The chemical problem at this site is how to cover a greasy surface with a polar rim. The target, a bacterial transposase DDE domain-containing protein, presents methionines and aromatic rings on its helices, flanked by charged side chains and a strand with backbone groups available for hydrogen bonding. A 64-residue helical minibinder has to accommodate all of these.

Target sequence: MYLEKISFHRKKVQILTGKRDQLERMAMGRSPMVAASFMPRRLRPSGPVVYYLSASIKGESRHRYIRRGEVEHWRKRAYTWRRFMKAMALWVKVNKEIEKGLREIGRLRCEALPGGRQVRKG

Starting binder: MSEKEKILKELKKLRKEVENSQLKKLIKKIIKIVKKSPDTKYFKEFLEILKRLVKRMKKRERKS

The two are predicted to dock like this:
């Protein structure tokens, strides 16, 4: 019973460690990025699409117009940033789950104090 | 100073330097993980990457 539970958590930690390695590789990519969201917007129903970069700096929203000829340049860099931030957020979550798994393995391996629950003769 | 304490000091410094709200919040979460973690090996490499990122962001913000 305890051996089966330990094996389950060990396998779970192994899988999570592989996921963490994958996320680290994604986060360490060399592609250029810009710390902003790419926002397409149509100001009028029949008008052209306008593109902005949007970021929160010191809690304030900032928007910057993208020139039409630069749209793909900034879209790729903003999407790379978006993937980077998602990978880092998942990395945080995976690390928490690894910690939980390791803690549970440690708890299950821990031997109870002699005499069951307490020492009455000592 | 322990390796863990050195990494935490550098992360706290980076968090103060970062003005982008999303990255600032992420660094705060990373600090919490490092405090609880018995192993700091991966965090040294991540720290160097974060330093380079923050340095590049500061140059772009000044020129904008």
């Amino acid at each position: 019973m305890y051996l089966e539970k330990i094996s389950f958590h060990r396998k779970k930690v192994q899988i999570l460690t592989g996921k963490r390695d994958q996320l680290e590789r994604m986060a360490m990519g060399r592609s250029p990025m810009v710390a902003a969201s790419f926002m397409p917007r149509r100001l009028r129903p029949s008008g052209p699409v306008v593109y902005y970069l949007s970021a929160s700096i010191k809690g304030e929203s900032r928007h910057r117009y993208i020139r039409r000829g630069e749209v793909e340049h900034w879209r790729k860099r903003a999407y790379t940033w978006r993937r980077f931030m998602k990978a880092m957020a998942l990395w945080v979550k995976v690390n928490k789950e690894i910690e939980k798994g390791l803690r549970e393995i440690g708890r299950l391996r821990c031997e109870a104090l002699p005499g069951g629950r307490q020492v009455r003769k000592g | 100073m322990s390796e863990k304490e050195k990494i935490l000091k550098e992360l706290k410094k980076l968090r103060k330097e970062v003005e982008n709200s999303q990255l600032k919040k992420l660094i705060k979460k990373i600090i919490k993980i490092v405090k609880k973690s018995p192993d700091t090996k991966y965090f040294k490499e991540f720290l160097e990457i974060l330093k380079r990122l923050v340095k590049r962001m500061k140059k772009r913000e000044r020129k904008s």

All structures and outcomes here are computed predictions, untested by experiment. Each mutant is built on and compared with the template, meaning the best design so far.

## E19D+L26A

Predicted outcome for E19D+L26A: essentially no change in affinity. Binder loop residue 19 keeps its backbone hydrogen bond to target Lys58 but loses the salt bridge. On helix 2, Ala26 hardly reaches target Met85 and Met88, which leucine covers. New contacts, including binder Leu23 against Met88, may compensate. The starting design remains the template.

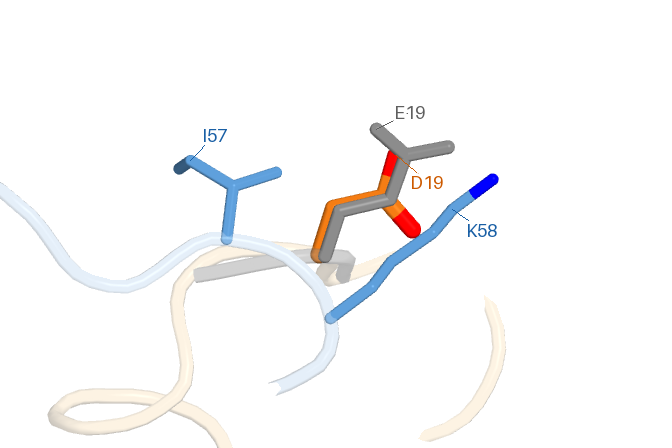
E19D beside target Ile57 and Lys58, with the old side chain gray, the new one orange and target residues blue. Throughout, dashed lines are the polar contacts of just the one model drawn; a bond that most other predictions lack is treated as absent in the text.

## E45K+F46A

With E45K+F46A in place, the target is predicted to be engaged better than by the template. On helix 3, residue 45 moves from target Met28 to Glu24, where a positive charge is a natural partner. Residue 46 gives up target Glu24 and Met88 but still meets Trp91. Charge matching or relief of crowding could be responsible, though neither change is tested alone. Both carry forward.

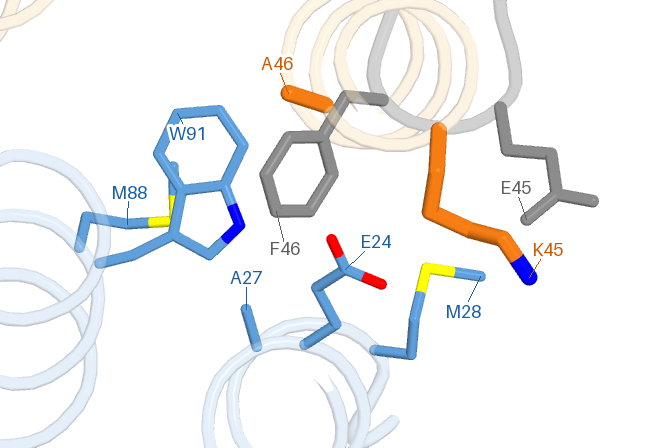
E45K+F46A with target Glu24, Ala27, Met28, Met88 and Trp91.

## Y42P

Y42P, compared with the template, is predicted to enhance affinity greatly. Tyrosine and proline both rest against target Arg20, so the contacts don't explain the gain. Residue 42 lies near the start of helix 3, where proline is often tolerated, and its compact ring may steady the backbone or allow a closer approach. Pro42 joins the template.

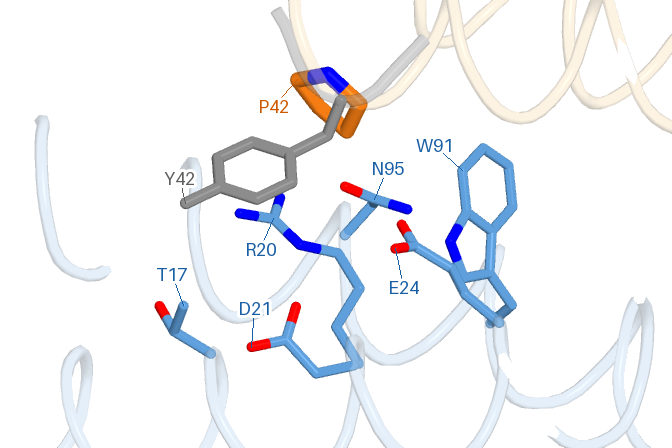
Y42P with nearby target residues, including Arg20, Glu24 and Trp91.

## P42K+I49V

So here's the deal with P42K+I49V: it is expected to bind worse. Lys42 puts a positive charge next to target Arg20, and the template's salt bridge from binder Lys45 to target Glu24 disappears. Val49, on helix 3, still touches target Met28 and Phe84. That makes repulsion or the loss of proline the likelier cause, and neither change is kept.

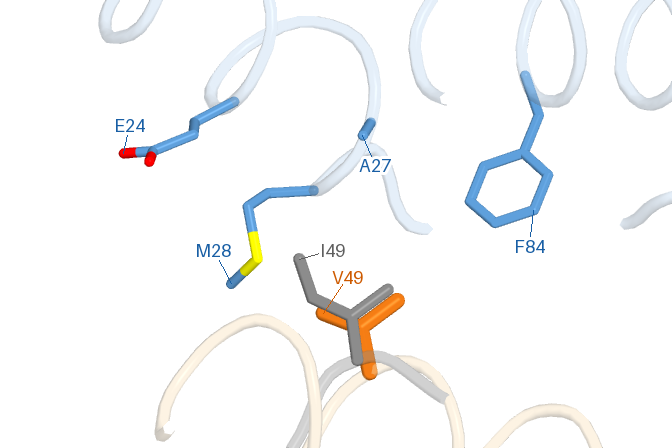
I49V among target Glu24, Ala27, Met28 and Phe84.

## P42Y+R52V

Once P42Y+R52V is made, the modelled interaction is badly undermined. Tyr42 still lies against target Arg20, while residue 52 on helix 3 loses its glancing contact with target Met28. Undoing the favorable proline could account for much of the drop, although valine may contribute. The template stands.

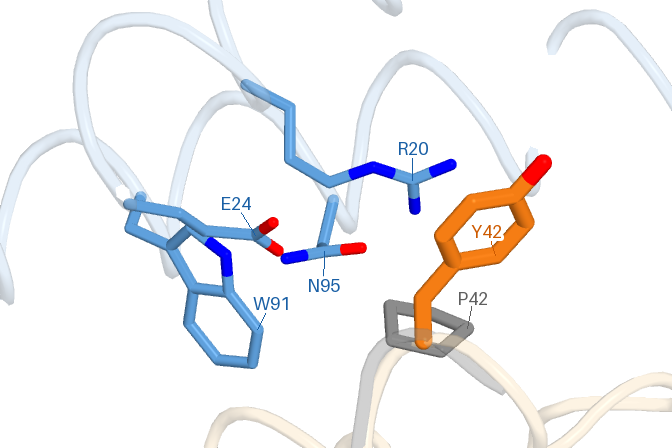
P42Y with target Arg20, Glu24, Trp91 and Asn95.

## P38D+I49V

Relative to the template, P38D+I49V is predicted to bind about the same. Loop residue 38, formerly just brushing target Glu99, now places a like charge near it. Val49 keeps target Phe84 but lets go of Met28. Neither change is adopted, but the apparent tolerance of valine supports blaming Lys42 in the earlier pair.

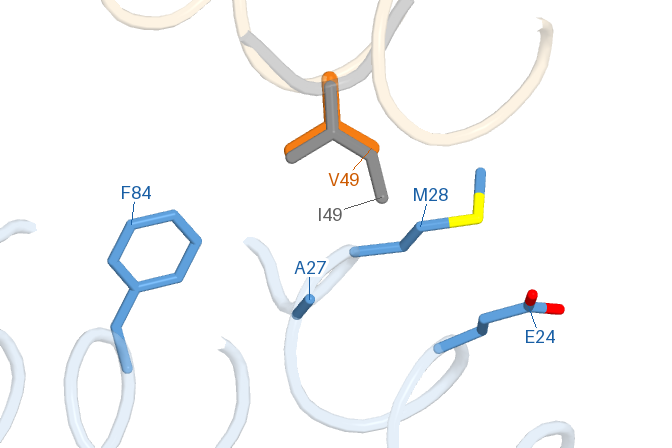
I49V beside target Glu24, Ala27, Met28 and Phe84.

## L26S+F43Y

Predicted outcome for L26S+F43Y: a large loss of affinity. Ser26 scarcely reaches target Met85 and Met88. On helix 3, Tyr43 retains target Trp91 and Asn95 and adds a hydrogen bond to Glu99, as does binder Ser37. Since the Ala26 mutant holds up, lost bulk alone is an incomplete explanation. Burying a hydroxyl at either position may cost more than the new bonds repay. Both changes are dropped.

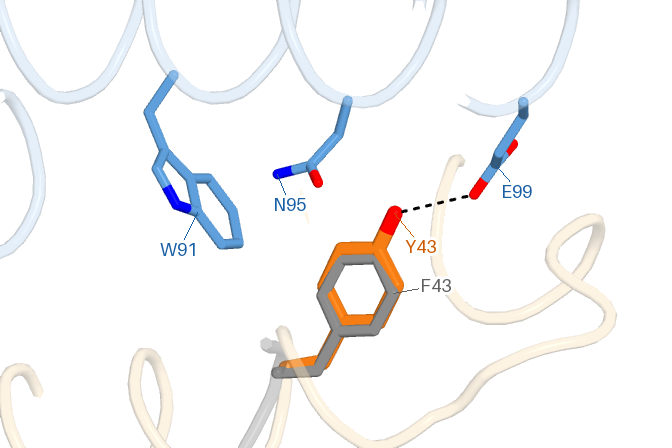
F43Y with target Trp91, Asn95 and Glu99.

## N20Y

With N20Y in place, predicted binding is weaker than the template's. Asn20, in the binder loop, hydrogen-bonds to the backbone of target Ala35. Tyrosine trades that bond for packing against target Ala35, Ala55 and Ile57. A well-placed polar bond seems worth more here than added surface, so asparagine stays.

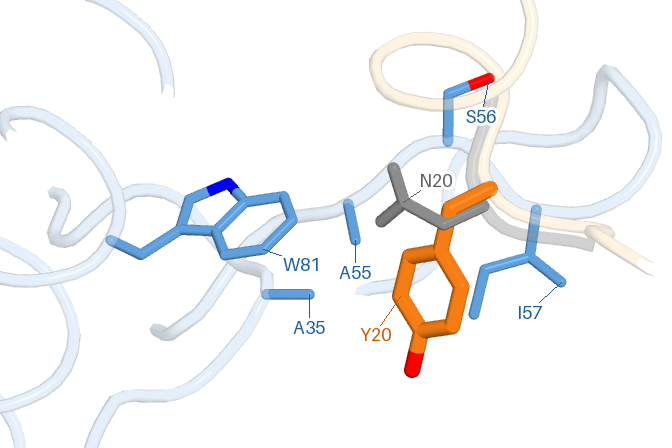
N20Y with target Ala35, Ala55, Ser56, Ile57 and Trp81.

## L23Y

L23Y is predicted to reduce affinity sharply compared with the template. Leu23, on helix 2, only grazes target Trp81 and Met85. The mutant cannot be placed on the target with confidence, leaving no new contacts to interpret. The larger ring may fit neither the interface nor the binder's own fold. Leucine is retained.

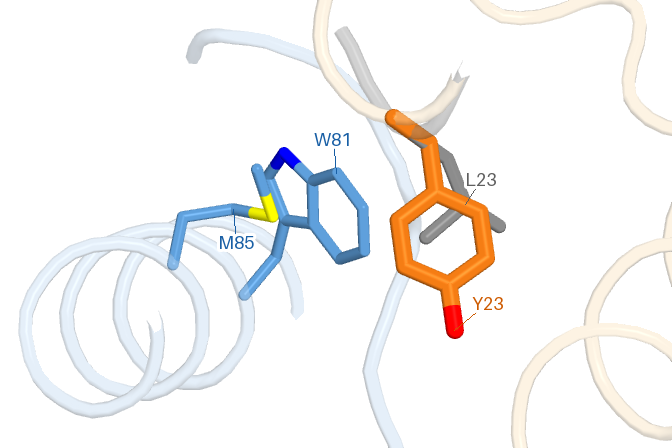
L23Y beside target Trp81 and Met85.

## N20Y+F43W

The story with N20Y+F43W is that it binds worse in the prediction. Tyr20 again forfeits the bond to target Ala35. Trp43 adds target Val92 to its Trp91 and Asn95 contacts, but the surroundings shift: binder Ile30 moves from Trp91 to Val92, and binder Pro42 leaves target Arg20. Because N20Y is unfavorable alone, tryptophan's own effect is unclear. Neither is kept.

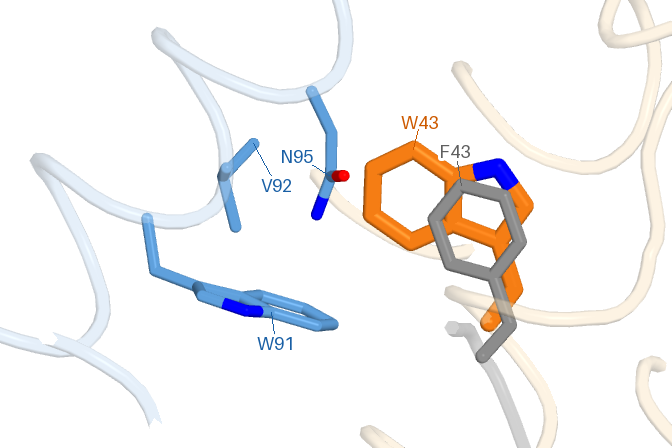
F43W with target Trp91, Val92 and Asn95.

## S21K+I30V

Once S21K+I30V is made, the computed interaction weakens. At the start of helix 2, Ser21 forms a hydrogen-bond network with target Ser56 and Gly59. Of those bonds, lysine keeps only the backbone pairing with Ser56, and binder Gln22 also leaves target Met85. Val30 still meets target Trp91 as isoleucine does, so the missing serine hydroxyl is the likelier culprit. The template is unchanged.

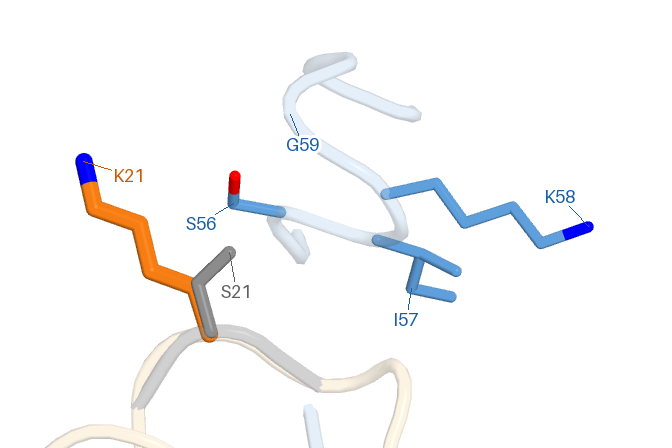
S21K alongside target Ser56, Ile57, Lys58 and Gly59.

## K29E+K36L

Relative to the template, K29E+K36L is expected to bind about equally well. On helix 2, Glu29 replaces a faint contact with target Val92 by a salt bridge to Lys96. Leu36 loses a backbone hydrogen bond to target Arg103 and only skims that residue and Glu99. The effects may cancel, or both may be small. Neither carries forward.

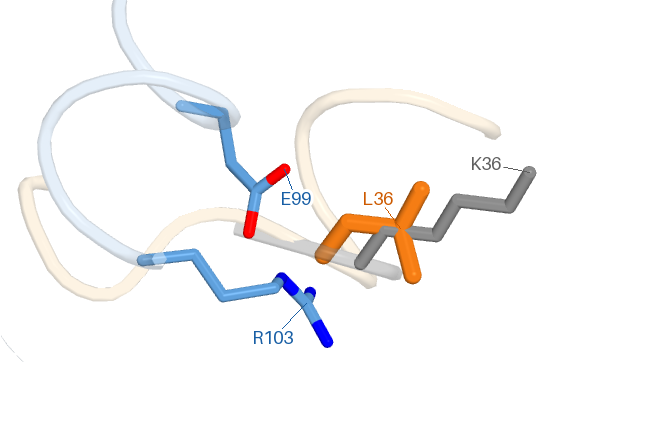
K36L near target Glu99 and Arg103.

## E19Q

Predicted outcome for E19Q: affinity stays about level. Glutamine loses the salt bridge to target Lys58 while preserving the packing and backbone hydrogen bond. Together with the Asp19 mutant, this suggests the charge is dispensable, as often happens when water competes for an ion pair. The template keeps Glu19.

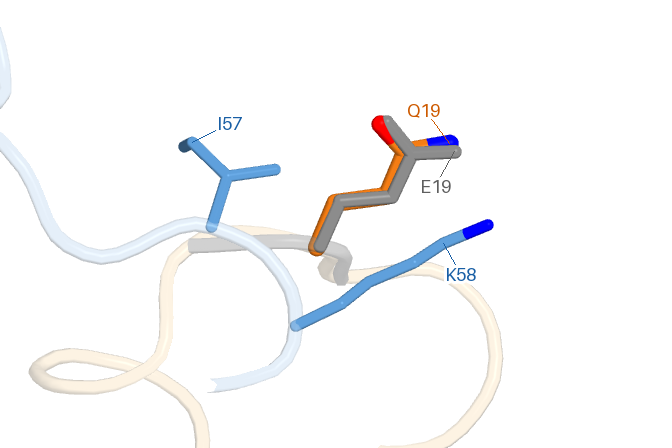
E19Q beside target Ile57 and Lys58.

## N20W

With N20W in place, the target is predicted to be held less well. Tryptophan lies against target Ala35 and Ile57, but the hydrogen bond to Ala35 goes, along with the one from binder Ser21 to target Gly59. As with tyrosine, an aromatic ring appears a poor exchange for this loop's polar contacts. The change is discarded.

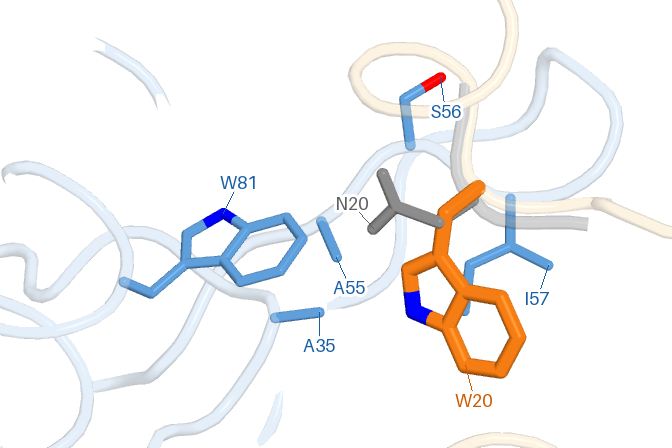
N20W with target Ala35, Ala55, Ser56, Ile57 and Trp81.

## L53V+E61R

L53V+E61R, compared with the template, is predicted to enhance affinity. On helix 3, Val53 keeps target Phe84 and swaps Trp81 for Met33. Neighboring Arg52 now settles against target Met28 and hydrogen-bonds to the backbone of Met28 and Gly29, although binder Lys45 loses its salt bridge. Residue 61 makes no lasting contact in either form. Valine may let the helix reseat, but an electrostatic or helix-stability effect from Arg61 cannot be excluded. Both changes are adopted.

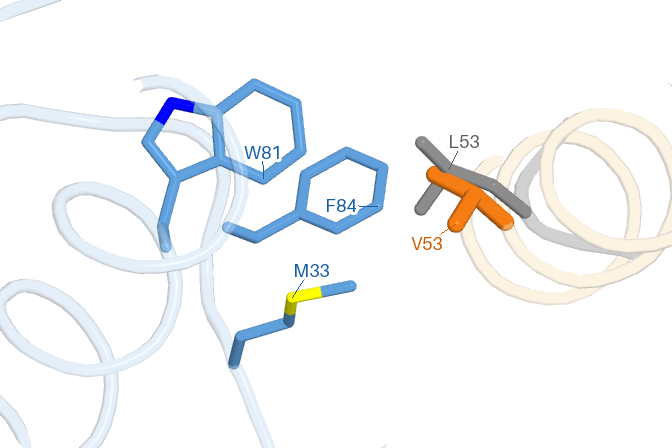
L53V among target Met33, Trp81 and Phe84.

## I49S+R52E

Here's the deal with I49S+R52E: predicted binding is far worse. Ile49 covers target Ala27, Met28 and Phe84, whereas serine just grazes Ala27. Arg52 bonds to the target backbone at Ala27, Met28 and Gly29, whereas glutamate makes no stable contact, despite the positive target Arg30 nearby. Binder Lys45 also leaves target Glu24. A carboxylate cannot donate hydrogen bonds to carbonyls, and serine buries little nonpolar surface, so both changes plausibly hurt. Neither is kept.

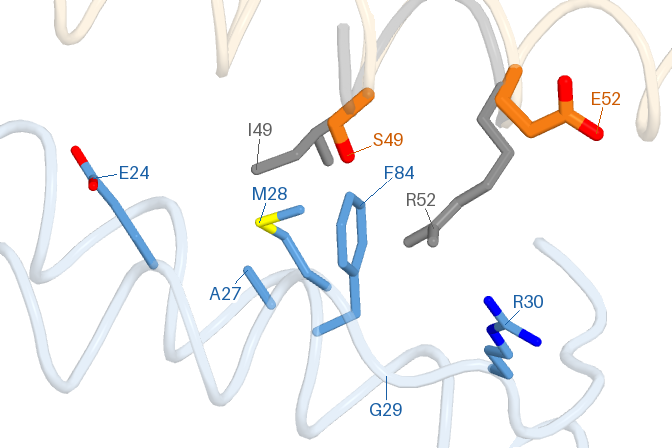
I49S+R52E with target Glu24, Ala27, Met28, Gly29, Arg30 and Phe84.

## What the target wants

The best design carries Y42P+E45K+F46A+L53V+E61R. It is predicted to bind far better than the start, with a confidently modelled interface.

Final binder: MSEKEKILKELKKLRKEVENSQLKKLIKKIIKIVKKSPDTKPFKKALEILKRVVKRMKKRRRKS

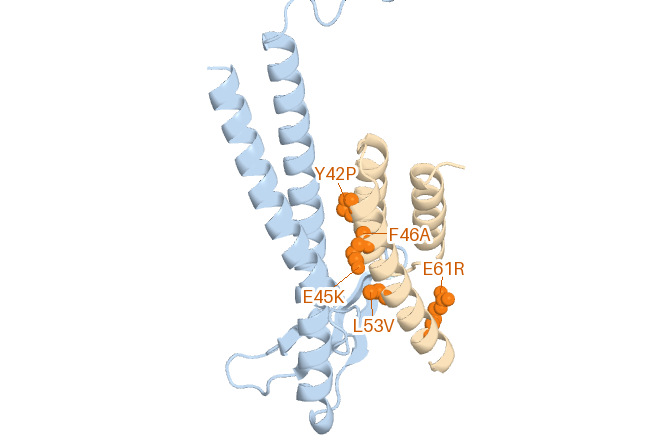
The final complex, with the target pale blue, the binder pale orange and side chains that differ from the start as orange spheres.

The predictions favor small polar side chains around the start of binder helix 2: Asn20 for target Ala35, and Ser21 for target Ser56 and Gly59. In the middle they favor a nonpolar face, with binder Leu23 on target Trp81, Leu26 on Met85 and Met88, Ile30 and Phe43 on Trp91, and isoleucine or valine at 49 on Phe84.

Along helix 3, Pro42 is the clearest individual gain. Lys45 with Ala46, and Val53 with Arg61, are favored as pairs, each including a smaller hydrophobic side chain, while Arg52 supplies hydrogen-bond donors to the target backbone.

The predictions argue against aromatic rings at binder positions 20 and 23 and against replacing Pro42. Paired changes also cast suspicion on lysine at 21, serine at 26 or 49, and glutamate at 52. Salt bridges at the rim seem to buy little compared with close packing and hydrogen bonds to the target's backbone.